Tuning a nanobody against a PepSY domain

The target was a PepSY domain-containing protein from Planctomycetia, possibly a single domain of it: MTTVMAAPAVTRPQAIGIAEADAVLMYGKYLHTLVLEMSLHDNGWHLEYRPRRDGYRTGGGPHYVIDAETGAIVSKTYYQ

The starting binder was this nanobody: EVQLVESGGGLVQAGGSLRLSCVASGITDGIYTTAWYRQPPGNERDWVATIGVTTIQYADSVKGRFTVSRDNAKNTLYLQMNSLEPEDTATYYCWDLIGDIWGQGTLVTVSS

Here is the predicted structure of the unmutated complex.
Amino acid sequence: MTTVMAAPAVTRPQAIGIAEADAVLMYGKYLHTLVLEMSLHDNGWHLEYRPRRDGYRTGGGPHYVIDAETGAIVSKTYYQ
Amino acid sequence: EVQLVESGGGLVQAGGSLRLSCVASGITDGIYTTAWYRQPPGNERDWVATIGVTTIQYADSVKGRFTVSRDNAKNTLYLQMNSLEPEDTATYYCWDLIGDIWGQGTLVTVSS
């Protein structure tokens, strides 16, 4: 079933800014070692940071779910 | 299709300045978290600076001499390089963190 979603109150760049400000607290100047995948779901913006492929680390980074109406970080999970 | 294209490189004497540009195309709502890297001849690629939505970060080796900025209306990033040193000689690349997309590079040569 294909659903046309209404434009969210929190825009894509606003969601990036919220997640980025939080991620910088952990990573500081190492933010550039991560790549970001993001998508809009029924429960908000999903933003998954993970180490860039050409790095030596195999772990993950933070995965954010940001409420698309309020901008609240409703969950933050570190995946491996 | 998303592409990044760098320009503005060239030959400059030590102490001089250059401004590099990185133009993004094919992105529907802009570029937001991007970085400049450089690859000196015969060496590995080094991080130079990051400009995000709310953050700007610099490598220690360029802090105070280089300034990164963005013009969202033009989907263009800039790297203003002042007080250039021969050690700044490299191919400079822009990189989009979200798309994991690299530009083709622009060569900067700083002569002593």

Let's begin with the site. On the target, a helical stretch presented R12, P13, I16, G17, E20, A21 and V24. Next came a loop with G28 and K29, a short helical turn with L31 and H32, and a strand from L34 to M38, with Y49 and R52 nearby. The nanobody laid CDR1 and CDR2 against the first helix, CDR3 along the strand, and framework residues against K29 and H32. Residues are numbered sequentially along each chain, rather than by an antibody scheme.

Every structure and every change in binding that follows was computed, and none was measured. Each design was made from, and compared with, the best one so far, which we'll call the template. Substitutions always refer to the binder.

Design 1. We start with T34M in CDR1, where the threonine had no steady contact with the target. The result was a poorer predicted binder. Methionine made no steady contact either, but elsewhere the binder's D29 stopped packing on the target's R12, and its T55 and Y58 lost hydrogen bonds to the target's E20 and K29. The effect was presumably indirect, perhaps through the way the loops sat.

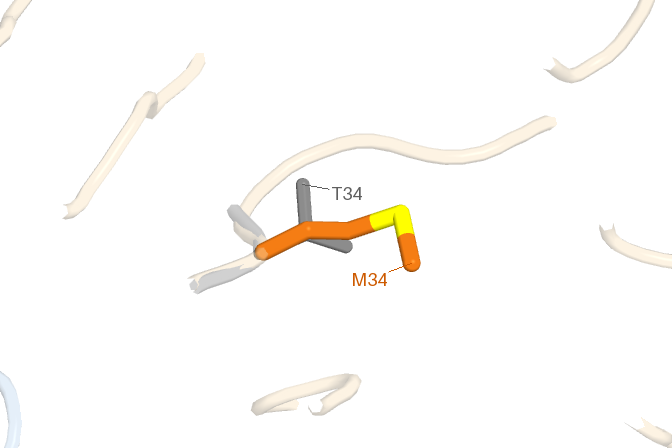
T34M, with no target residue close enough to draw; in the close-ups the old side chain is gray, the new one orange and the target's residues blue. Dashes in these pictures mark polar contacts in a single prediction; some don't hold up in repeat predictions, and the text doesn't count them.

Design 2. V53K changed a CDR2 valine that rested on the target's I16 and G17 and hydrogen-bonded through its backbone to E20. This was a much poorer predicted binder, and it could not be placed on the target with confidence. Glycine leaves a shallow patch on a helix that suits a compact nonpolar group, so a long, charged lysine probably did not fit, even with a glutamate nearby.

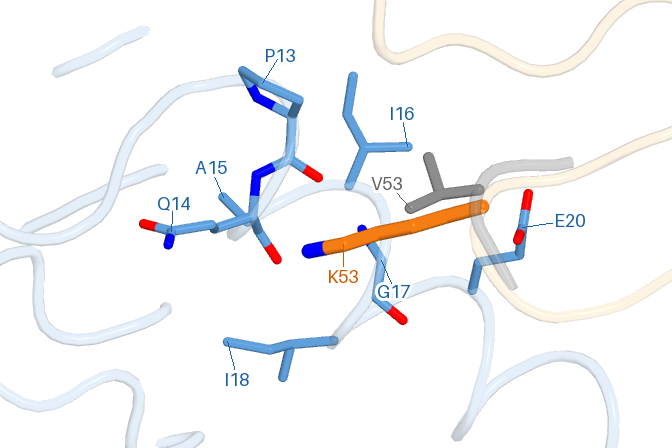
V53K laid onto the template's pose, beside the target's P13, I16, G17 and E20.

Design 3. In CDR1, D29 lay against the target's R12 and formed a salt bridge with it. The substitution D29F gave a far poorer predicted binder, with no reliable pose to inspect. Phenylalanine can stack on arginine but cannot balance its charge, so the cost may have come from losing the salt bridge, from the added bulk, or from both.

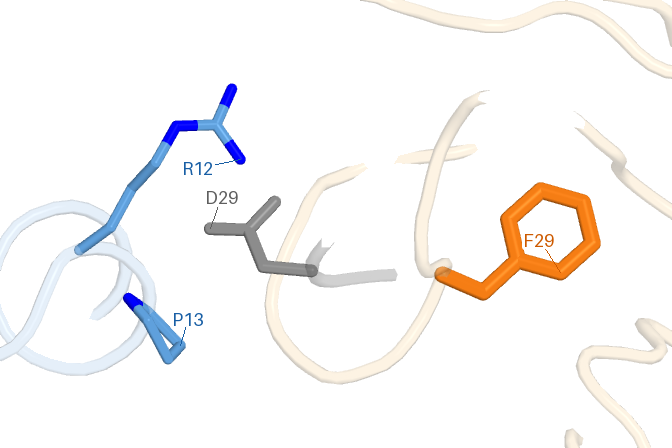
D29F laid onto the template's pose, near the target's R12 and P13.

Design 4. Here G30F in CDR1 came together with Q57I in CDR2. The glycine had no lasting contact, while the glutamine hydrogen-bonded to the backbone of the target's G28. The pair made a much poorer predicted binder, and its position on the target was uncertain. Isoleucine's side chain cannot form that bond, and replacing glycine can strain a loop, but we cannot divide the blame.

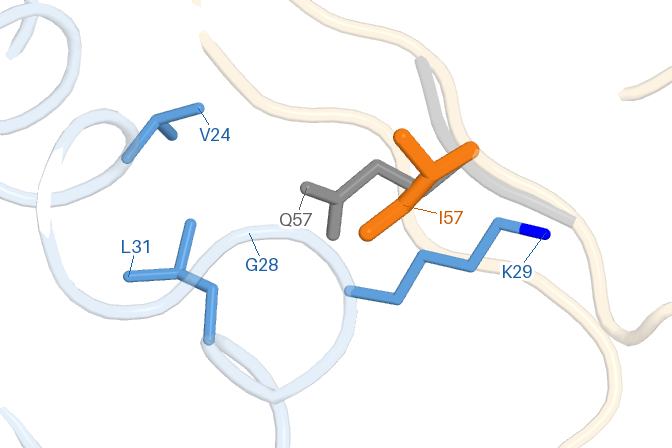
Q57I laid onto the template's pose, with the target's V24, G28, K29 and L31.

Design 5. Now to CDR3, with L97Q and I98L. L97 lay against the target's L34, V35 and L36 and paired backbone to backbone with L36, which I98 also touched. This design was a better predicted binder and became the template. Q97 kept the backbone pairing, packed on the target's V35, L36 and Y49, and hydrogen-bonded to the backbone of L31 and L34. L98 reached past L36 to E37 and M38. Glutamine plausibly satisfied exposed backbone groups that leucine's side chain could not, while L98 covered more of the strand, though neither substitution was tested alone.

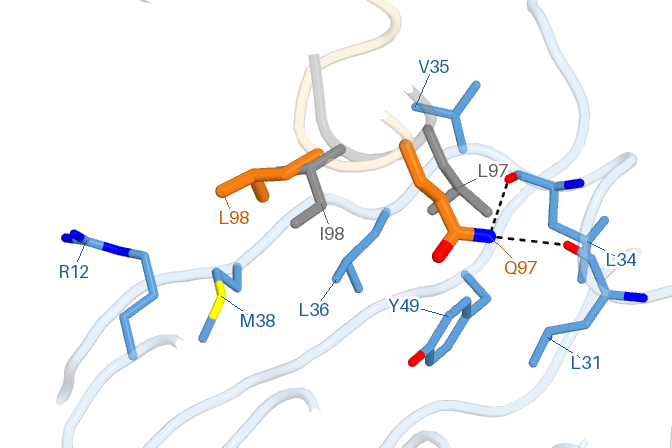
L97Q and I98L, with the target's L31, L34, V35, L36, M38 and Y49.

Design 6. L98W put a larger side chain in place of the leucine lying on the target's L36, E37 and M38. It came out a poorer predicted binder. Tryptophan touched those same residues, but the binder's G99 lost a backbone hydrogen bond to the target's L36, and its Y32 lost a hydrogen bond to R12. The bigger ring apparently found no new partner and may have disturbed its surroundings.

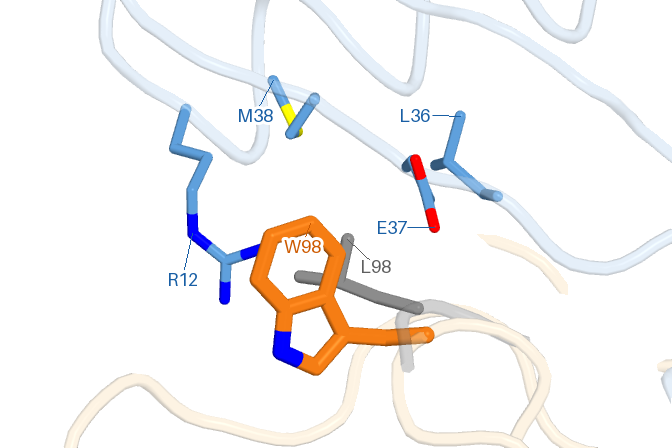
L98W, with the target's R12, L36, E37 and M38.

Design 7. Back in CDR2, T55V replaced a threonine that hydrogen-bonded to the target's E20. A better predicted binder resulted, and it became the template, now carrying T55V, L97Q and I98L. Valine packed on the target's E20 and V24 and bonded to E20 through its backbone. Next door, the binder's T54 gained a side-chain hydrogen bond to E20 and a contact with G17. Valine has nearly the shape of threonine, so it likely improved the nonpolar fit while the glutamate found other partners.

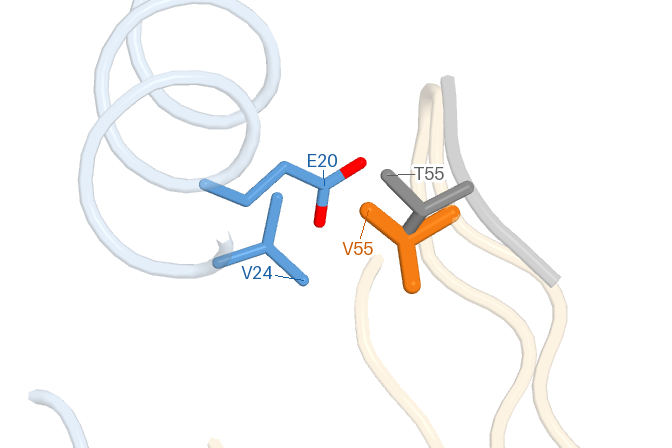
T55V, beside the target's E20 and V24.

Design 8. T34M was next combined with G99S in CDR3. T34 had no steady contact, and G99 paired its backbone with the target's L36. The design was about as good a predicted binder as the template, which stayed in place. Neither new residue held a steady contact, and the binder's V55 and Q97 also gave up some hydrogen bonding. The contacts don't explain why those losses made so little difference.

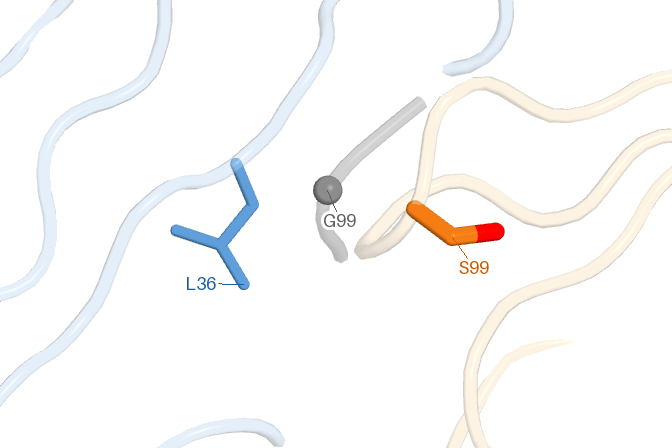
G99S, next to the target's L36.

Design 9. This time T34M came with T33V, also in CDR1. In the template, T33 leaned on the target's I16, while T34 had no regular partner. Together they gave a poorer predicted binder. V33 only grazed the target's I16, E20 and L36, and M34 again made no steady contact. In CDR3, L98 lost touch with the target's E37, and G99 lost its bond to L36. This design alone could not tell us which substitution was responsible.

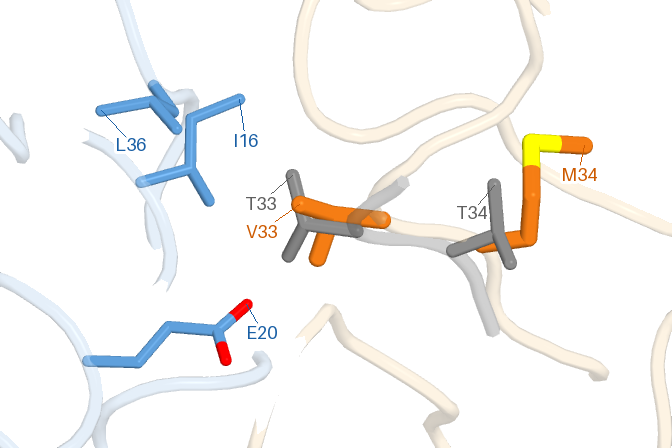
T33V and T34M, with the target's I16, E20 and L36.

Design 10. T33Q was paired with D100I. T33 touched the target's I16, and D100, in CDR3, lay on V35 and formed a salt bridge with R52. This was a far poorer predicted binder. Q33 merely brushed the target's I16, E20, L36 and Y49, and I100 kept the V35 contact but not the salt bridge. The binder's W95 also lost contact with the target's H32. Crowding at 33 and the missing charge at 100 were both plausible causes.

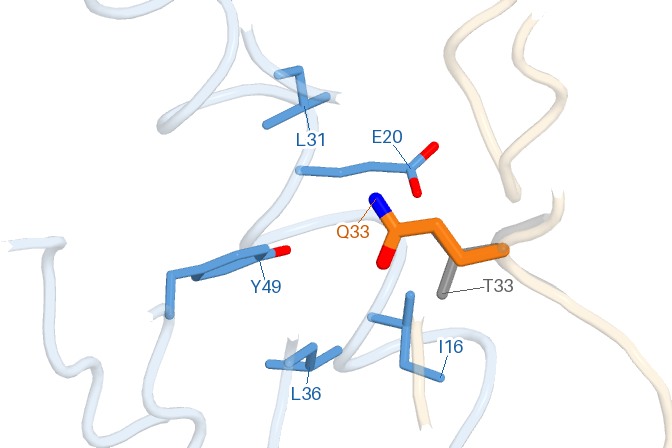
T33Q, among the target's I16, E20, L31, L36 and Y49.

Design 11. Then came T33V by itself, at the threonine resting on the target's I16. It was a poorer predicted binder, so this substitution could do harm without T34M. Valine made only faint contact with the target's I16 and E20, and the CDR3 losses seen in design 9 recurred. Since the shapes are so similar, the hydroxyl probably mattered; it had bonded to E20 in the starting design, though that bond was not evident in this template. The same swap that helped at 55 hurt here.

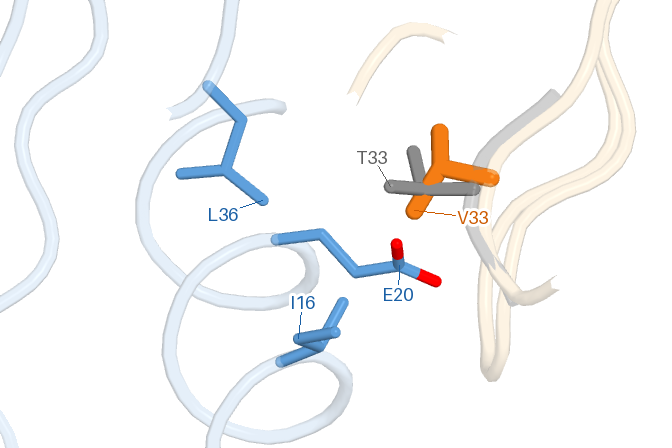
T33V, with the target's I16, E20 and L36.

Design 12. W95E and D100Y both altered CDR3. W95 packed on the target's H32 and R52, and D100 touched V35 and paired with the charge of R52. The outcome was a much poorer predicted binder. E95 took over the salt bridge to the target's R52, while Y100 hydrogen-bonded to E37 and lay against R53. But the tryptophan's packing was gone, and the binder's framework Y37 lost its hold on the target's H32. The new polar contacts seemingly could not repay the loss of aromatic cover around that histidine, though either substitution may have contributed.

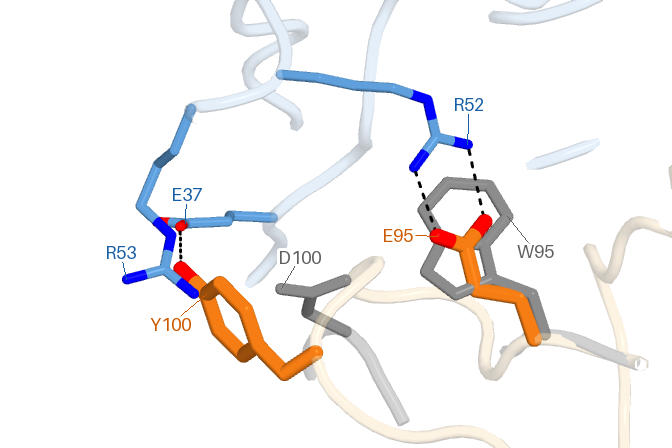
W95E and D100Y, with the template laid onto the new pose and the target's E37, R52 and R53 drawn.

Design 13. T33R and Q57L replaced, respectively, the threonine on the target's I16 and the glutamine bonded to the backbone of G28. They produced a far poorer predicted binder. R33 formed a salt bridge with the target's E20 and packed on L31, while L57 hardly reached K29. The binder's Y37 and W95 both stopped packing on the target's H32. Arginine's bulk or the missing glutamine bond may have outweighed the new salt bridge.

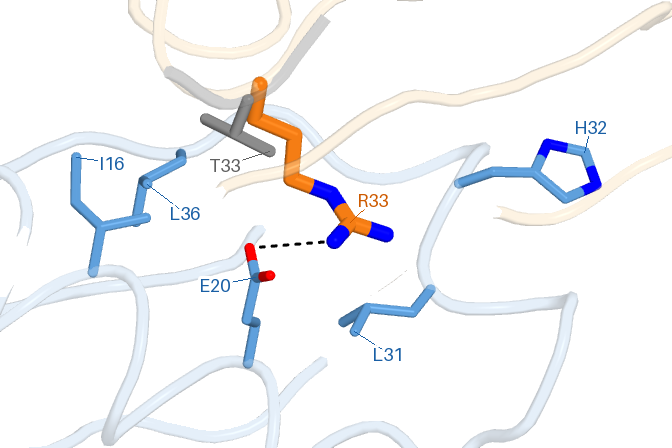
T33R, with the target's I16, E20, L31, H32 and L36.

Design 14. Next were V55S and Q97R. V55 sat on the target's E20 and V24, and Q97 lay along V35 and L36, bonding to the backbone of L31, L34 and L36. The predicted binder was much poorer, and its pose shifted. S55 scarcely touched the target's A21. R97 kept the bonds to L31 and L34 and reached E20 for a salt bridge, but lost the backbone pairing with L36. The binder's D29 also lost its salt bridge to the target's R12, and its Y37 lost hydrogen bonding to H32. The longer arginine, the smaller serine or both may have moved the nanobody off its earlier contacts.

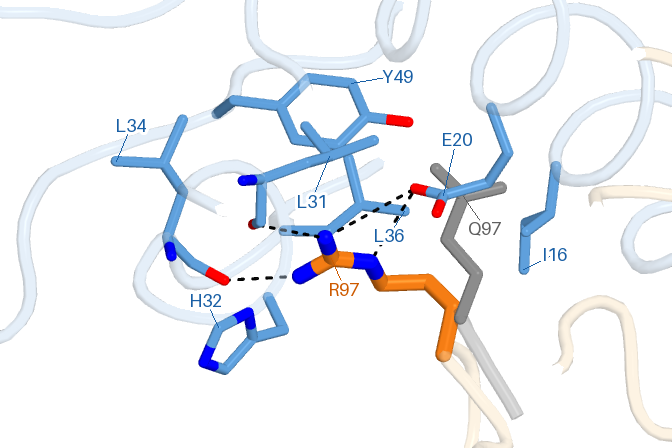
Q97R, with the template laid onto the new pose and the target's I16, E20, L31, L34, L36 and Y49 drawn.

Design 15. D29E lengthened the acidic side chain that lay against the target's R12 and formed a salt bridge with it. As a predicted binder it was essentially unchanged, and the template was kept. Glutamate preserved both the packing and the salt bridge, although the binder's V55 lost its backbone bond to the target's E20. Set beside D29F, this suggested that charge mattered more here than exact length.

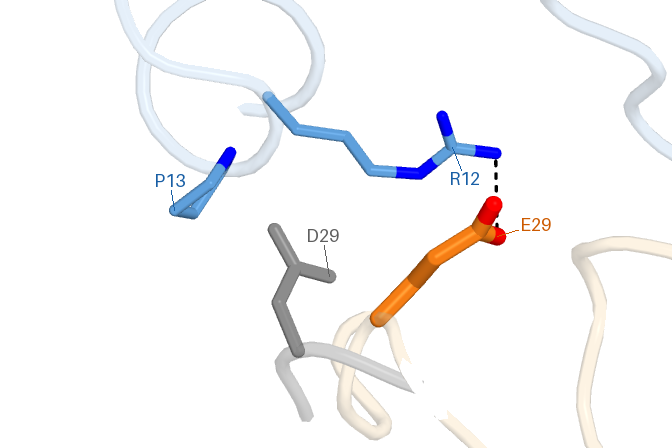
D29E, near the target's R12 and P13.

Design 16. Q57M changed only the CDR2 glutamine that bonded to the backbone of the target's G28. It proved a poorer predicted binder. Methionine lay against the target's K29 instead, and the binder's Y37 stopped packing on H32. Packing probably did not compensate for the lost hydrogen bond, a reading consistent with the paired designs carrying isoleucine or leucine here.

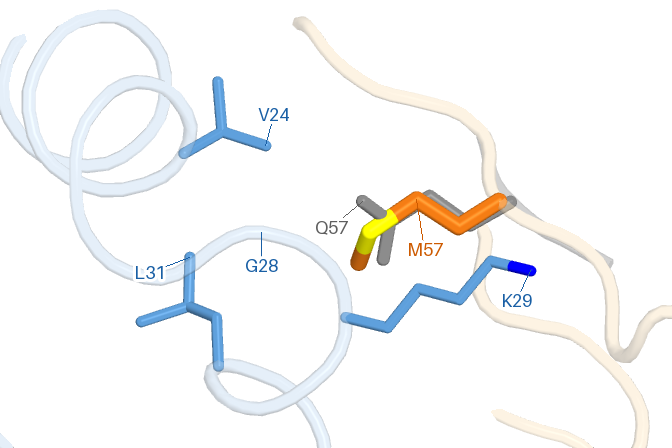
Q57M, with the target's V24, G28, K29 and L31.

The best overall was design 7, with T55V, L97Q and I98L. It was a far better predicted binder than the starting nanobody, and its interface was modelled with confidence.

Its sequence was: EVQLVESGGGLVQAGGSLRLSCVASGITDGIYTTAWYRQPPGNERDWVATIGVTVIQYADSVKGRFTVSRDNAKNTLYLQMNSLEPEDTATYYCWDQLGDIWGQGTLVTVSS

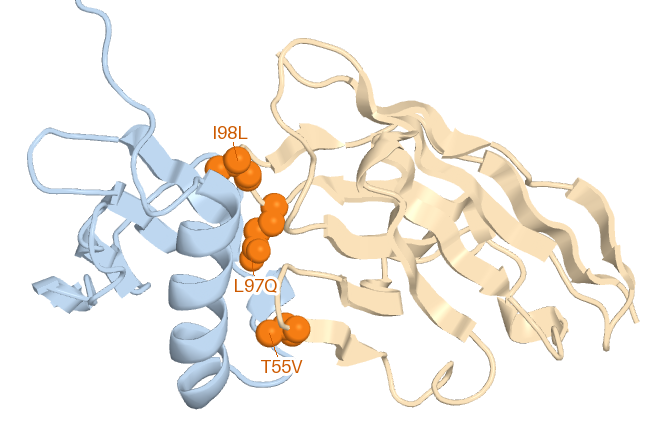
The whole final complex, with the target pale blue, the binder pale orange and the side chains that differ from the start as orange spheres.

So what did this target want? Along its first helix, the predictions favored an acidic residue at binder position 29 facing R12, threonine at 33 beside I16, and compact valines at 53 and 55, over G17 and V24. The target's E20 was met by the CDR2 backbone and the binder's T54.

Along the target's strand, they favored glutamine at binder position 97, bonding to exposed backbone, together with leucine rather than tryptophan at 98. Glutamine was also preferred at 57, facing the target's G28. The best model kept the binder's Y37, W47 and W95 around the target's H32, and its D60 and D100 opposite K29 and R52, although none of these was changed on its own.

The predictions argued against lysine at 53, phenylalanine at 29, valine at 33 and nonpolar residues at 57. They also disfavored the designs that gained a salt bridge while loosening the contacts around the target's H32. What they favored was side chains of modest size, nonpolar over the target's nonpolar patches and polar where its backbone lay exposed.